Editing a minibinder against a CHRD domain protein

The target is a CHRD domain-containing protein from the bacterial family Erythrobacteraceae, and the sequence here may be just one domain of it. The binding site is a face of beta strands bordered by loops and short helical stretches.

The target: MIIRSLTSLAALSSLAACSTIDSDTVGFVEATYDAELNGASVVGTGDPDGTAVAQVTVTRDTDAVCYNVWNVRNIGAATGAHIHRGVAGQNGPVVAALEGAEGQGWNGCVERTGLADEILTSGPQQYYVQVHTSDYPNGAIRGQLSID

The starting binder, a 73-residue helical minibinder: QRLSEKQLQKAIVKVLTAFGRALLANRPPSPEAVEAYRRFTAIGAEQPTPETERLVDQAEAAYRELQRRFGLQ

The two are predicted to dock like this:
């Protein structure tokens, strides 16, 4: 299933007939984490002028990880944005691809990947948000998830 | 009721997340989320910035879809 941003509501409206939501779903957020993205946090050479802010929320009951990346400044055209597993100073695998663009930010959710439980079990500091651009294909800006 | 731009943006993002989760679950948003929506979009209208306006527009779009589905005011 291709997961799109929340602003693409037509694809989501068809899901209402397919599944029953767990008993504690919409009003219960298990955790909310913040990240401040900058070039200095990229392993290797990041974009020295680039910045953004991110928030990631986790709901175990629905196995949902929702993300927002906003206030994006001073980066070139984005080629992708992701949540990765990895501690500060190390690169690691993509665990979620984010929907969006640098001009509007990234927002949406991923579901049924096991990621919600992994983040809650391992802790937010083992995950980071990173935006890639044409000029910085290995990462333009990065920030670790943290409780804030 | 004065917030810094950073504080206001984070508050609107929390509303966006709450509305996004309600849409995914196909359930009405909580009264707390609707109240926060009304409050923080009103504050945003008093002190508009380009990024705050973008976030408000996204929250309004999500709210309009929730209104359509659940008959909210």
């Amino acid at each position: 299933m291709i997961i799109r941003s929340l602003t693409s509501l037509a694809a989501l409206s068809s899901l209402a007939a397919c599944s029953t939501i767990d008993s504690d779903t919409v009003g219960f957020v298990e955790a909310t984490y913040d990240a401040e993205l900058n070039g200095a946090s990229v392993v290797g050479t990041g974009d020295p002028d680039g910045t953004a802010v991110a928030q990631v929320t986790v709901t175990r009951d629905t196995d949902a990880v929702c993300y927002n990346v906003w206030n994006v400044r001073n980066i070139g055209a984005a080629t992708g944005a992701h949540i990765h597993r990895g501690v500060a100073g190390q690169n690691g695998p993509v665990v979620a691809a984010l929907e969006g663009a640098e001009g509007q930010g990234w927002n949406g959710c991923v579901e049924r990947t096991g990621l919600a439980d992994e983040i809650l079990t391992s802790g937010p500091q083992q995950y980071y948000v990173q935006v890639h651009t044409s000029d910085y294909p290995n990462g333009a800006i990065r920030g670790q998830l943290s409780i804030d | 009721q004065r917030l810094s731009e950073k504080q206001l943006q984070k508050a609107i993002v929390k509303v966006l997340t709450a509305f996004g989760r309600a849409l995914l679950a196909n359930r009405p948003p909580s009264p707390e989320a609707v109240e926060a929506y009304r409050r923080f979009t009103a504050i945003g209208a008093e002190q508009p910035t380009p990024e705050t306006e973008r976030l408000v527009d996204q929250a309004e779009a999500a709210y309009r879809e929730l209104q359509r589905r659940f008959g909210l005011q």

The target's strands present Gln55, Thr57, Thr59, Cys66, Asn68, Trp70 and Cys109, with Val26, Gln104 and Glu111 in nearby loops. The binder meets them with its first and third helices. All structures and binding outcomes here are computational predictions, not lab measurements. Each design makes one edit to the reference, the best binder so far, beginning with the starting sequence.

The first design changes Leu24 to Met, which would seem to leave predicted affinity about where it is. In the binder's first helix, leucine rests against the target's Cys109 and Glu111, and methionine does the same. One flexible hydrophobic side chain apparently stands in for another. The reference keeps leucine.

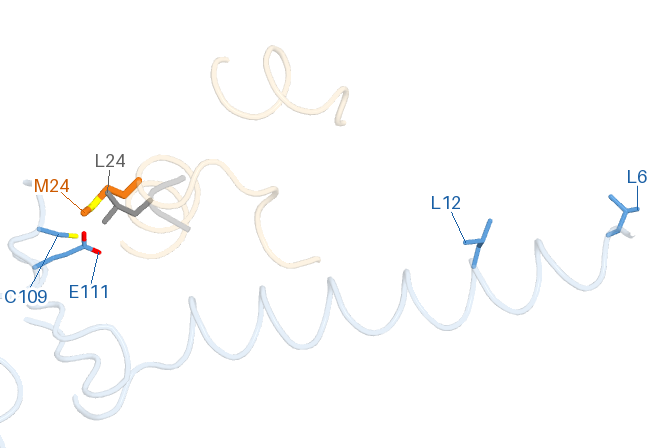
Leu24 to Met near the target's Cys109 and Glu111, with the old side chain gray, the new one orange and target residues blue. These views use one predicted model apiece and draw its polar contacts as dashes; the text follows the consensus of the predictions, so the two can differ.

Thr17 to Ser, also in the first helix, is expected to make a tighter binder. Threonine touches the target's Thr57 and hydrogen-bonds to Asn68, while serine keeps only the Thr57 contact. The binder shifts, however, and its Arg21 and Arg27 gain hydrogen bonds to the target's Thr57 and the backbone of Thr25, respectively. Dropping a methyl group may let the helix settle better. This design becomes the reference.

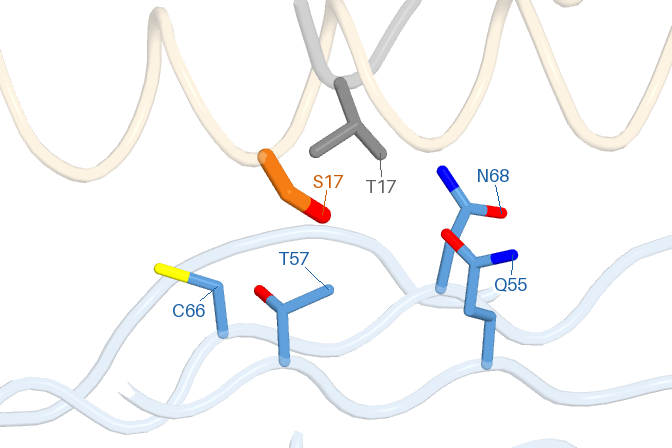
Thr17 to Ser beside the target's Thr57 and Asn68.

With Arg21 to Asp, the predicted hold on the target is far looser. Arginine reaches from the first helix across the target's Val29, Thr59, Ala64 and Cys66, hydrogen-bonding to Thr57 and the backbone of Phe28. With aspartate, the model finds no convincing way to seat the binder. A short, negative side chain presumably cannot replace that reach or donate those bonds. Arginine stays.

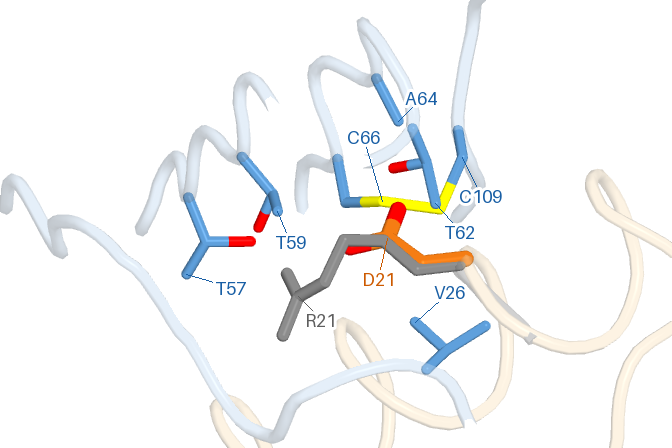
Arg21 to Asp, laid onto the reference pose, among the target's Thr57, Thr59, Ala64 and Cys66.

For Arg54 to Thr, in the third helix, the modelled binding outlook is negative. Both side chains touch the target's Gln104, so the local contact explains little. Elsewhere, the binder's Glu51 gains a salt bridge to the target's Arg73, but the hydrogen bonds that arrived with Ser17 disappear, which may be the greater cost. The edit is dropped.

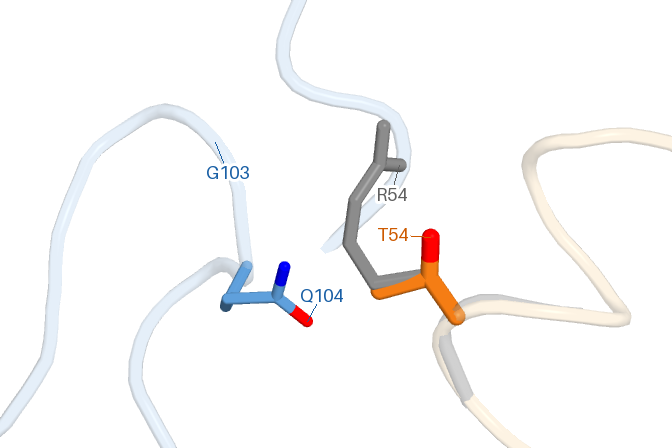
Arg54 to Thr by the target's Gly103 and Gln104, with the old binder laid onto the new pose.

The Leu24 to Glu design should, by prediction, bind far less avidly than the reference. Leucine's packing against the target's Cys109 and Glu111 gives way to a complex the model cannot place reliably. Glutamate would put a charge on a spot that accepts hydrophobic side chains, next to another negative charge. Leucine stays.

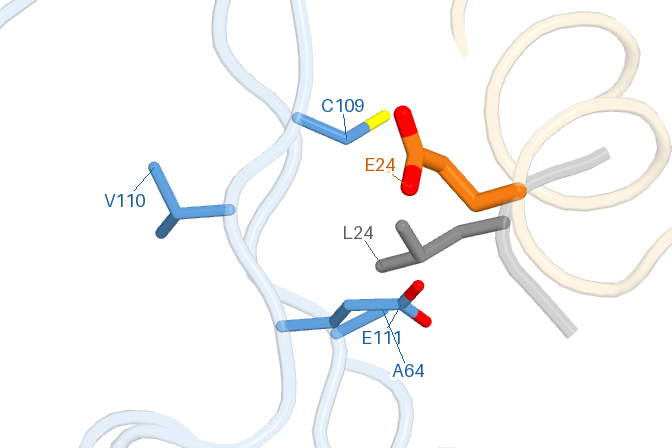
Leu24 to Glu near the target's Ala64, Cys109 and Glu111.

The binder bearing Gly20 to Gln is predicted to engage the target more tightly. Glycine, in the first helix, only grazes the target's Cys109. In a shifted pose, glutamine hydrogen-bonds to Asn68, the target residue that lost a partner with Ser17. Amides pair well, and glutamine also favors a helix more than glycine does, so both effects may help. This is the new reference.

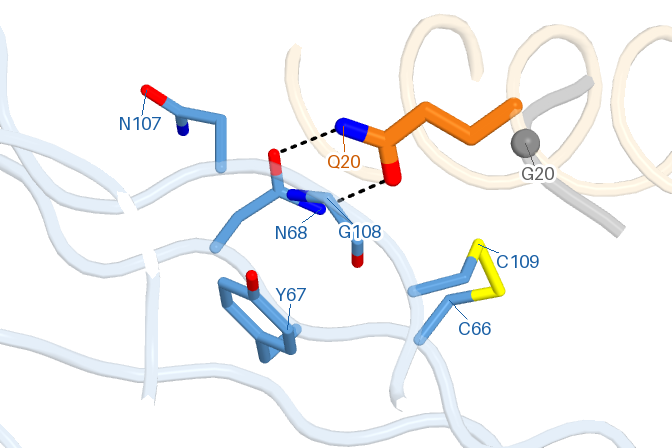
Gly20 to Gln facing the target's Asn68, Asn107 and Cys109.

It would seem that Pro28 to Phe leaves computed affinity much lower. Proline sits in the loop after the binder's first helix, where its backbone hydrogen-bonds to the target's Thr25. Phenylalanine finds no lasting partner, the pose moves, and the binder's Leu24 and Ser30 lose the target's Cys109 and Asp24, respectively. Proline's rigidity may be what holds this loop in place, and it is kept.

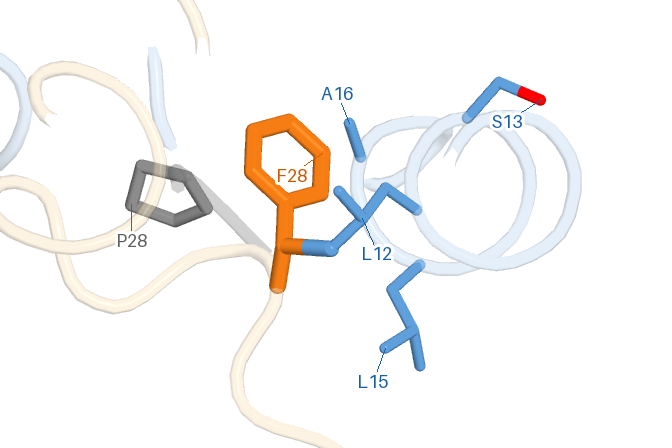
Pro28 to Phe near the target's Leu12, Leu15 and Ala16, with the old binder laid onto the new pose.

Ser30 to Lys makes the binder neither tighter nor looser in the model. This loop serine lies against the target's Asp24. After a shift in pose, lysine merely brushes the target's Glu30, so the added positive charge finds no salt bridge despite the acids nearby. The reference is unchanged.

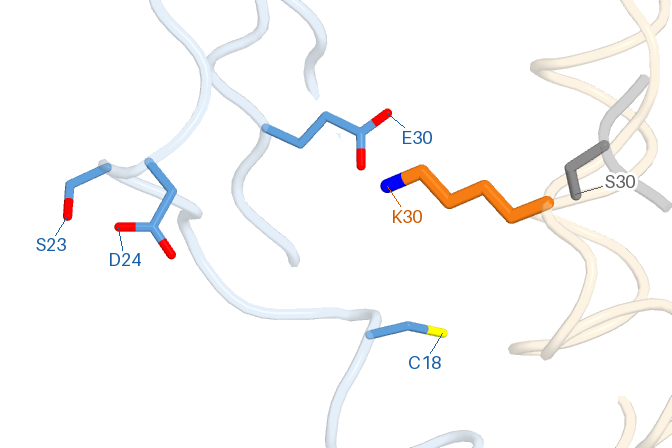
Ser30 to Lys near the target's Asp24 and Glu30.

Judged against the reference, Val13 to Tyr has a far looser predicted hold. Valine nestles from the first helix among the target's Gln55, Asn68 and Trp70, whereas the tyrosine design has no dependable docked position. The space probably fits a compact side chain and cannot take a large ring. Valine stays.

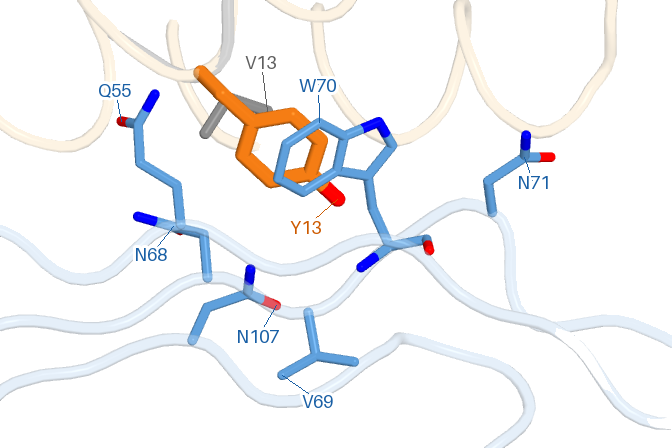
Val13 to Tyr, laid onto the reference pose, against the target's Gln55, Asn68 and Trp70.

Leu24 to Phe has a positive predicted binding outlook. Leucine in this reference sits on the target's Ala64 and Cys109, and phenylalanine keeps both. As the pose adjusts, the binder's Leu16 picks up the target's Asn107 while Val13 lets go of Gln55. Read alongside methionine and glutamate, this suggests a patch that wants a hydrophobic partner and rewards a broad, flat one. The design becomes the reference.

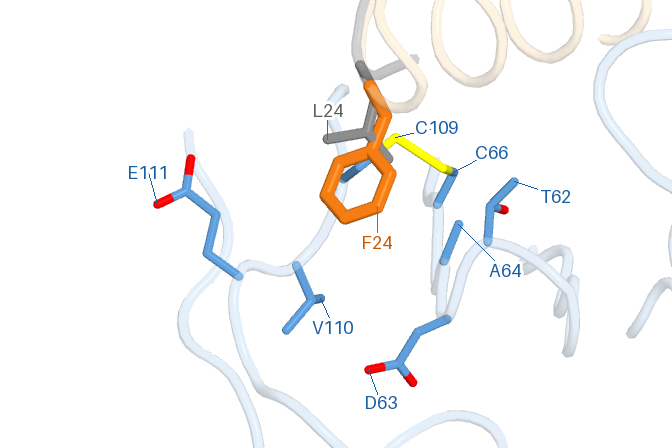
Leu24 to Phe over the target's Ala64, Cys109 and Glu111.

The Gln9 to Ser design should, according to the model, bind about as well as the reference. Glutamine, early in the first helix, leans on the target's Trp70, which serine hardly reaches. The binder's Lys10 now packs against that ring, perhaps compensating. The reference retains glutamine.

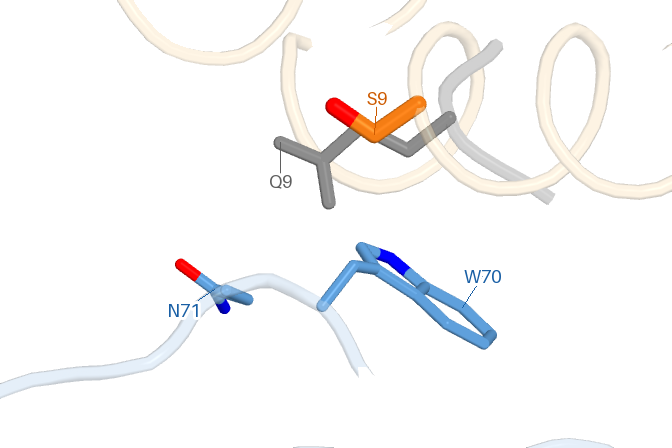
Gln9 to Ser beside the target's Trp70 and Asn71.

With Arg54 to Asn, the binder is expected to engage the target about as tightly as before. Arginine here hydrogen-bonds to the backbone of the target's Gly103 and touches Gln104. Asparagine keeps the touch and bonds to the Gln104 backbone instead. Positive charge therefore seems dispensable. Threonine made no such bond, though it was tried on an earlier reference where arginine made none either. Arginine stays.

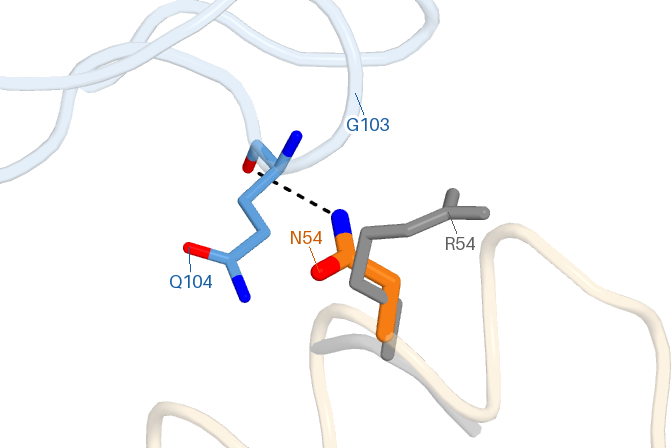
Arg54 to Asn by the target's Gly103 and Gln104.

Ala25 to His appears, in the model, to leave affinity far lower. Alanine, at the end of the first helix, scarcely meets the target's Thr62. Histidine hydrogen-bonds to it and packs against both Thr62 and Val26, but the binder moves and its Leu16 leaves the target's Asn68 and Asn107. New contacts at the edge seem to be bought at the center's expense. Alanine is kept.

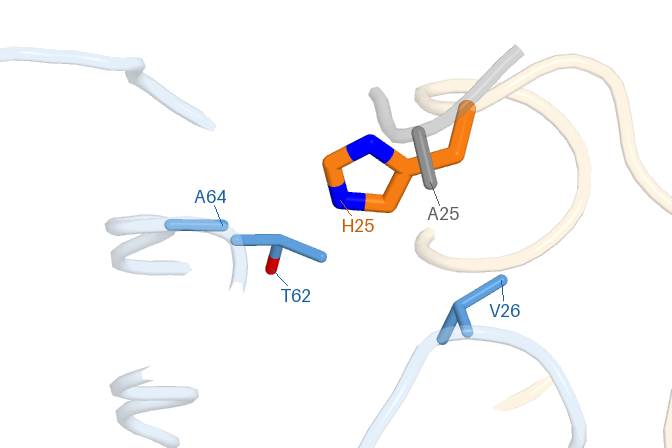
Ala25 to His between the target's Val26 and Thr62.

Gln20 to Pro is predicted to make a much looser binder. Glutamine by now hydrogen-bonds to the target's Asn68 and Asn107 and lies against Gly108. Proline holds no stable contact, and in the altered pose the binder's Leu16 loses both asparagines too. Proline lacks the side-chain amide and probably distorts the helix. Glutamine stays.

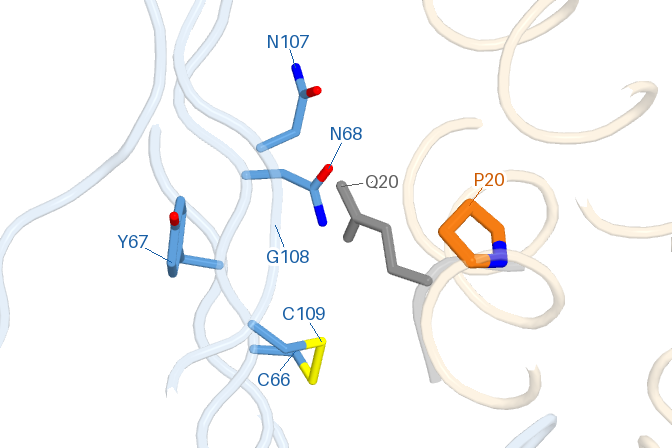
Gln20 to Pro facing the target's Asn68, Asn107 and Gly108.

With Ala22 to Arg, the computed hold on the target is far looser. This first-helix alanine just skims the target's Val26, while arginine forms a salt bridge with Asp24. The pose shifts, and the binder's Leu16 loses the target's Asn107. Several other contacts are gained, so contacts alone do not explain the size of the drop. The edit is discarded.

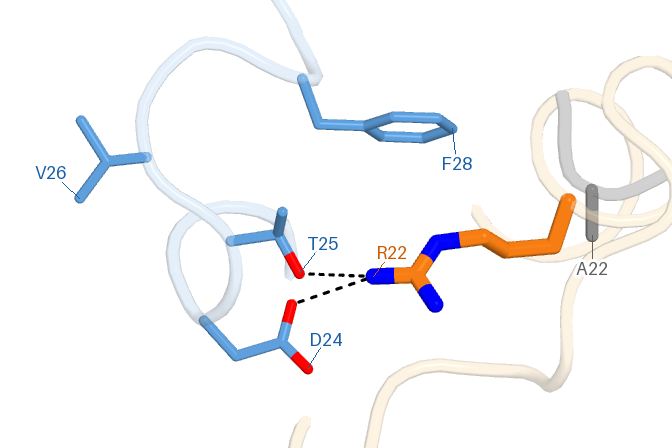
Ala22 to Arg near the target's Asp24 and Val26.

For Lys14 to Arg, the expected binding outlook is neutral. Lysine, in the first helix, makes only glancing contact with the target's Ile21, Asp22 and Gln55, and arginine only with Gln55. The charge is the same and neither seems to contribute much. The reference stands.

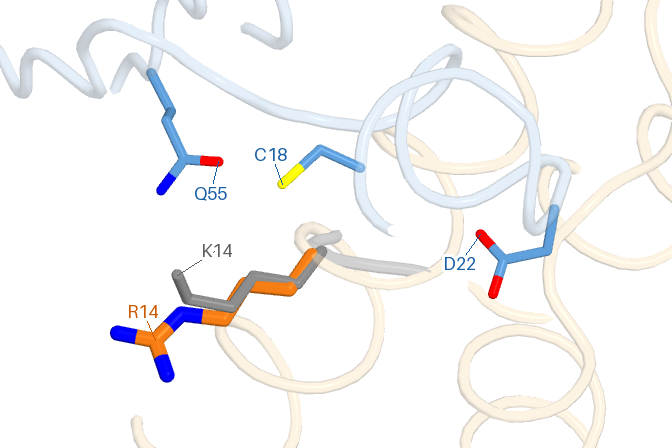
Lys14 to Arg near the target's Asp22 and Gln55.

The best design overall carries Thr17 to Ser, Gly20 to Gln and Leu24 to Phe. It is predicted to bind far better than the starting binder, with a confidently modelled interface.

Its sequence: QRLSEKQLQKAIVKVLSAFQRALFANRPPSPEAVEAYRRFTAIGAEQPTPETERLVDQAEAAYRELQRRFGLQ

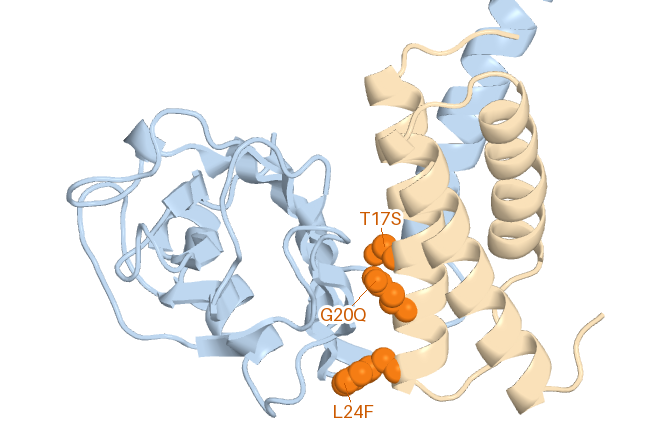
The whole final complex, with the target pale blue, the binder pale orange and the side chains that differ from the start as orange spheres.

The predictions favor a binder whose first helix lies closely along the target's strands. On the binder, that means a compact hydrophobic residue at 13 against the target's Asn68 and Trp70, a small serine at 17, and a glutamine at 20 that hydrogen-bonds to Asn68 and Asn107. Position 21 favors arginine's long reach to the target's Val29 and Cys66, and 24 a hydrophobic ring over Ala64 and Cys109. The binder's Leu16 and third helix add support, with arginine or asparagine at 54 bonding to the target's loop backbone. Positions 9, 14 and 30 tolerate the substitutions tried.

The predictions disfavor acids at binder positions 21 and 24, a large ring at 13, proline at 20, threonine at 54 and trading the loop's Pro28 for phenylalanine. They also favor keeping 22 and 25 small, since larger side chains there move the binder and lower its predicted affinity even while making a new salt bridge or hydrogen bond.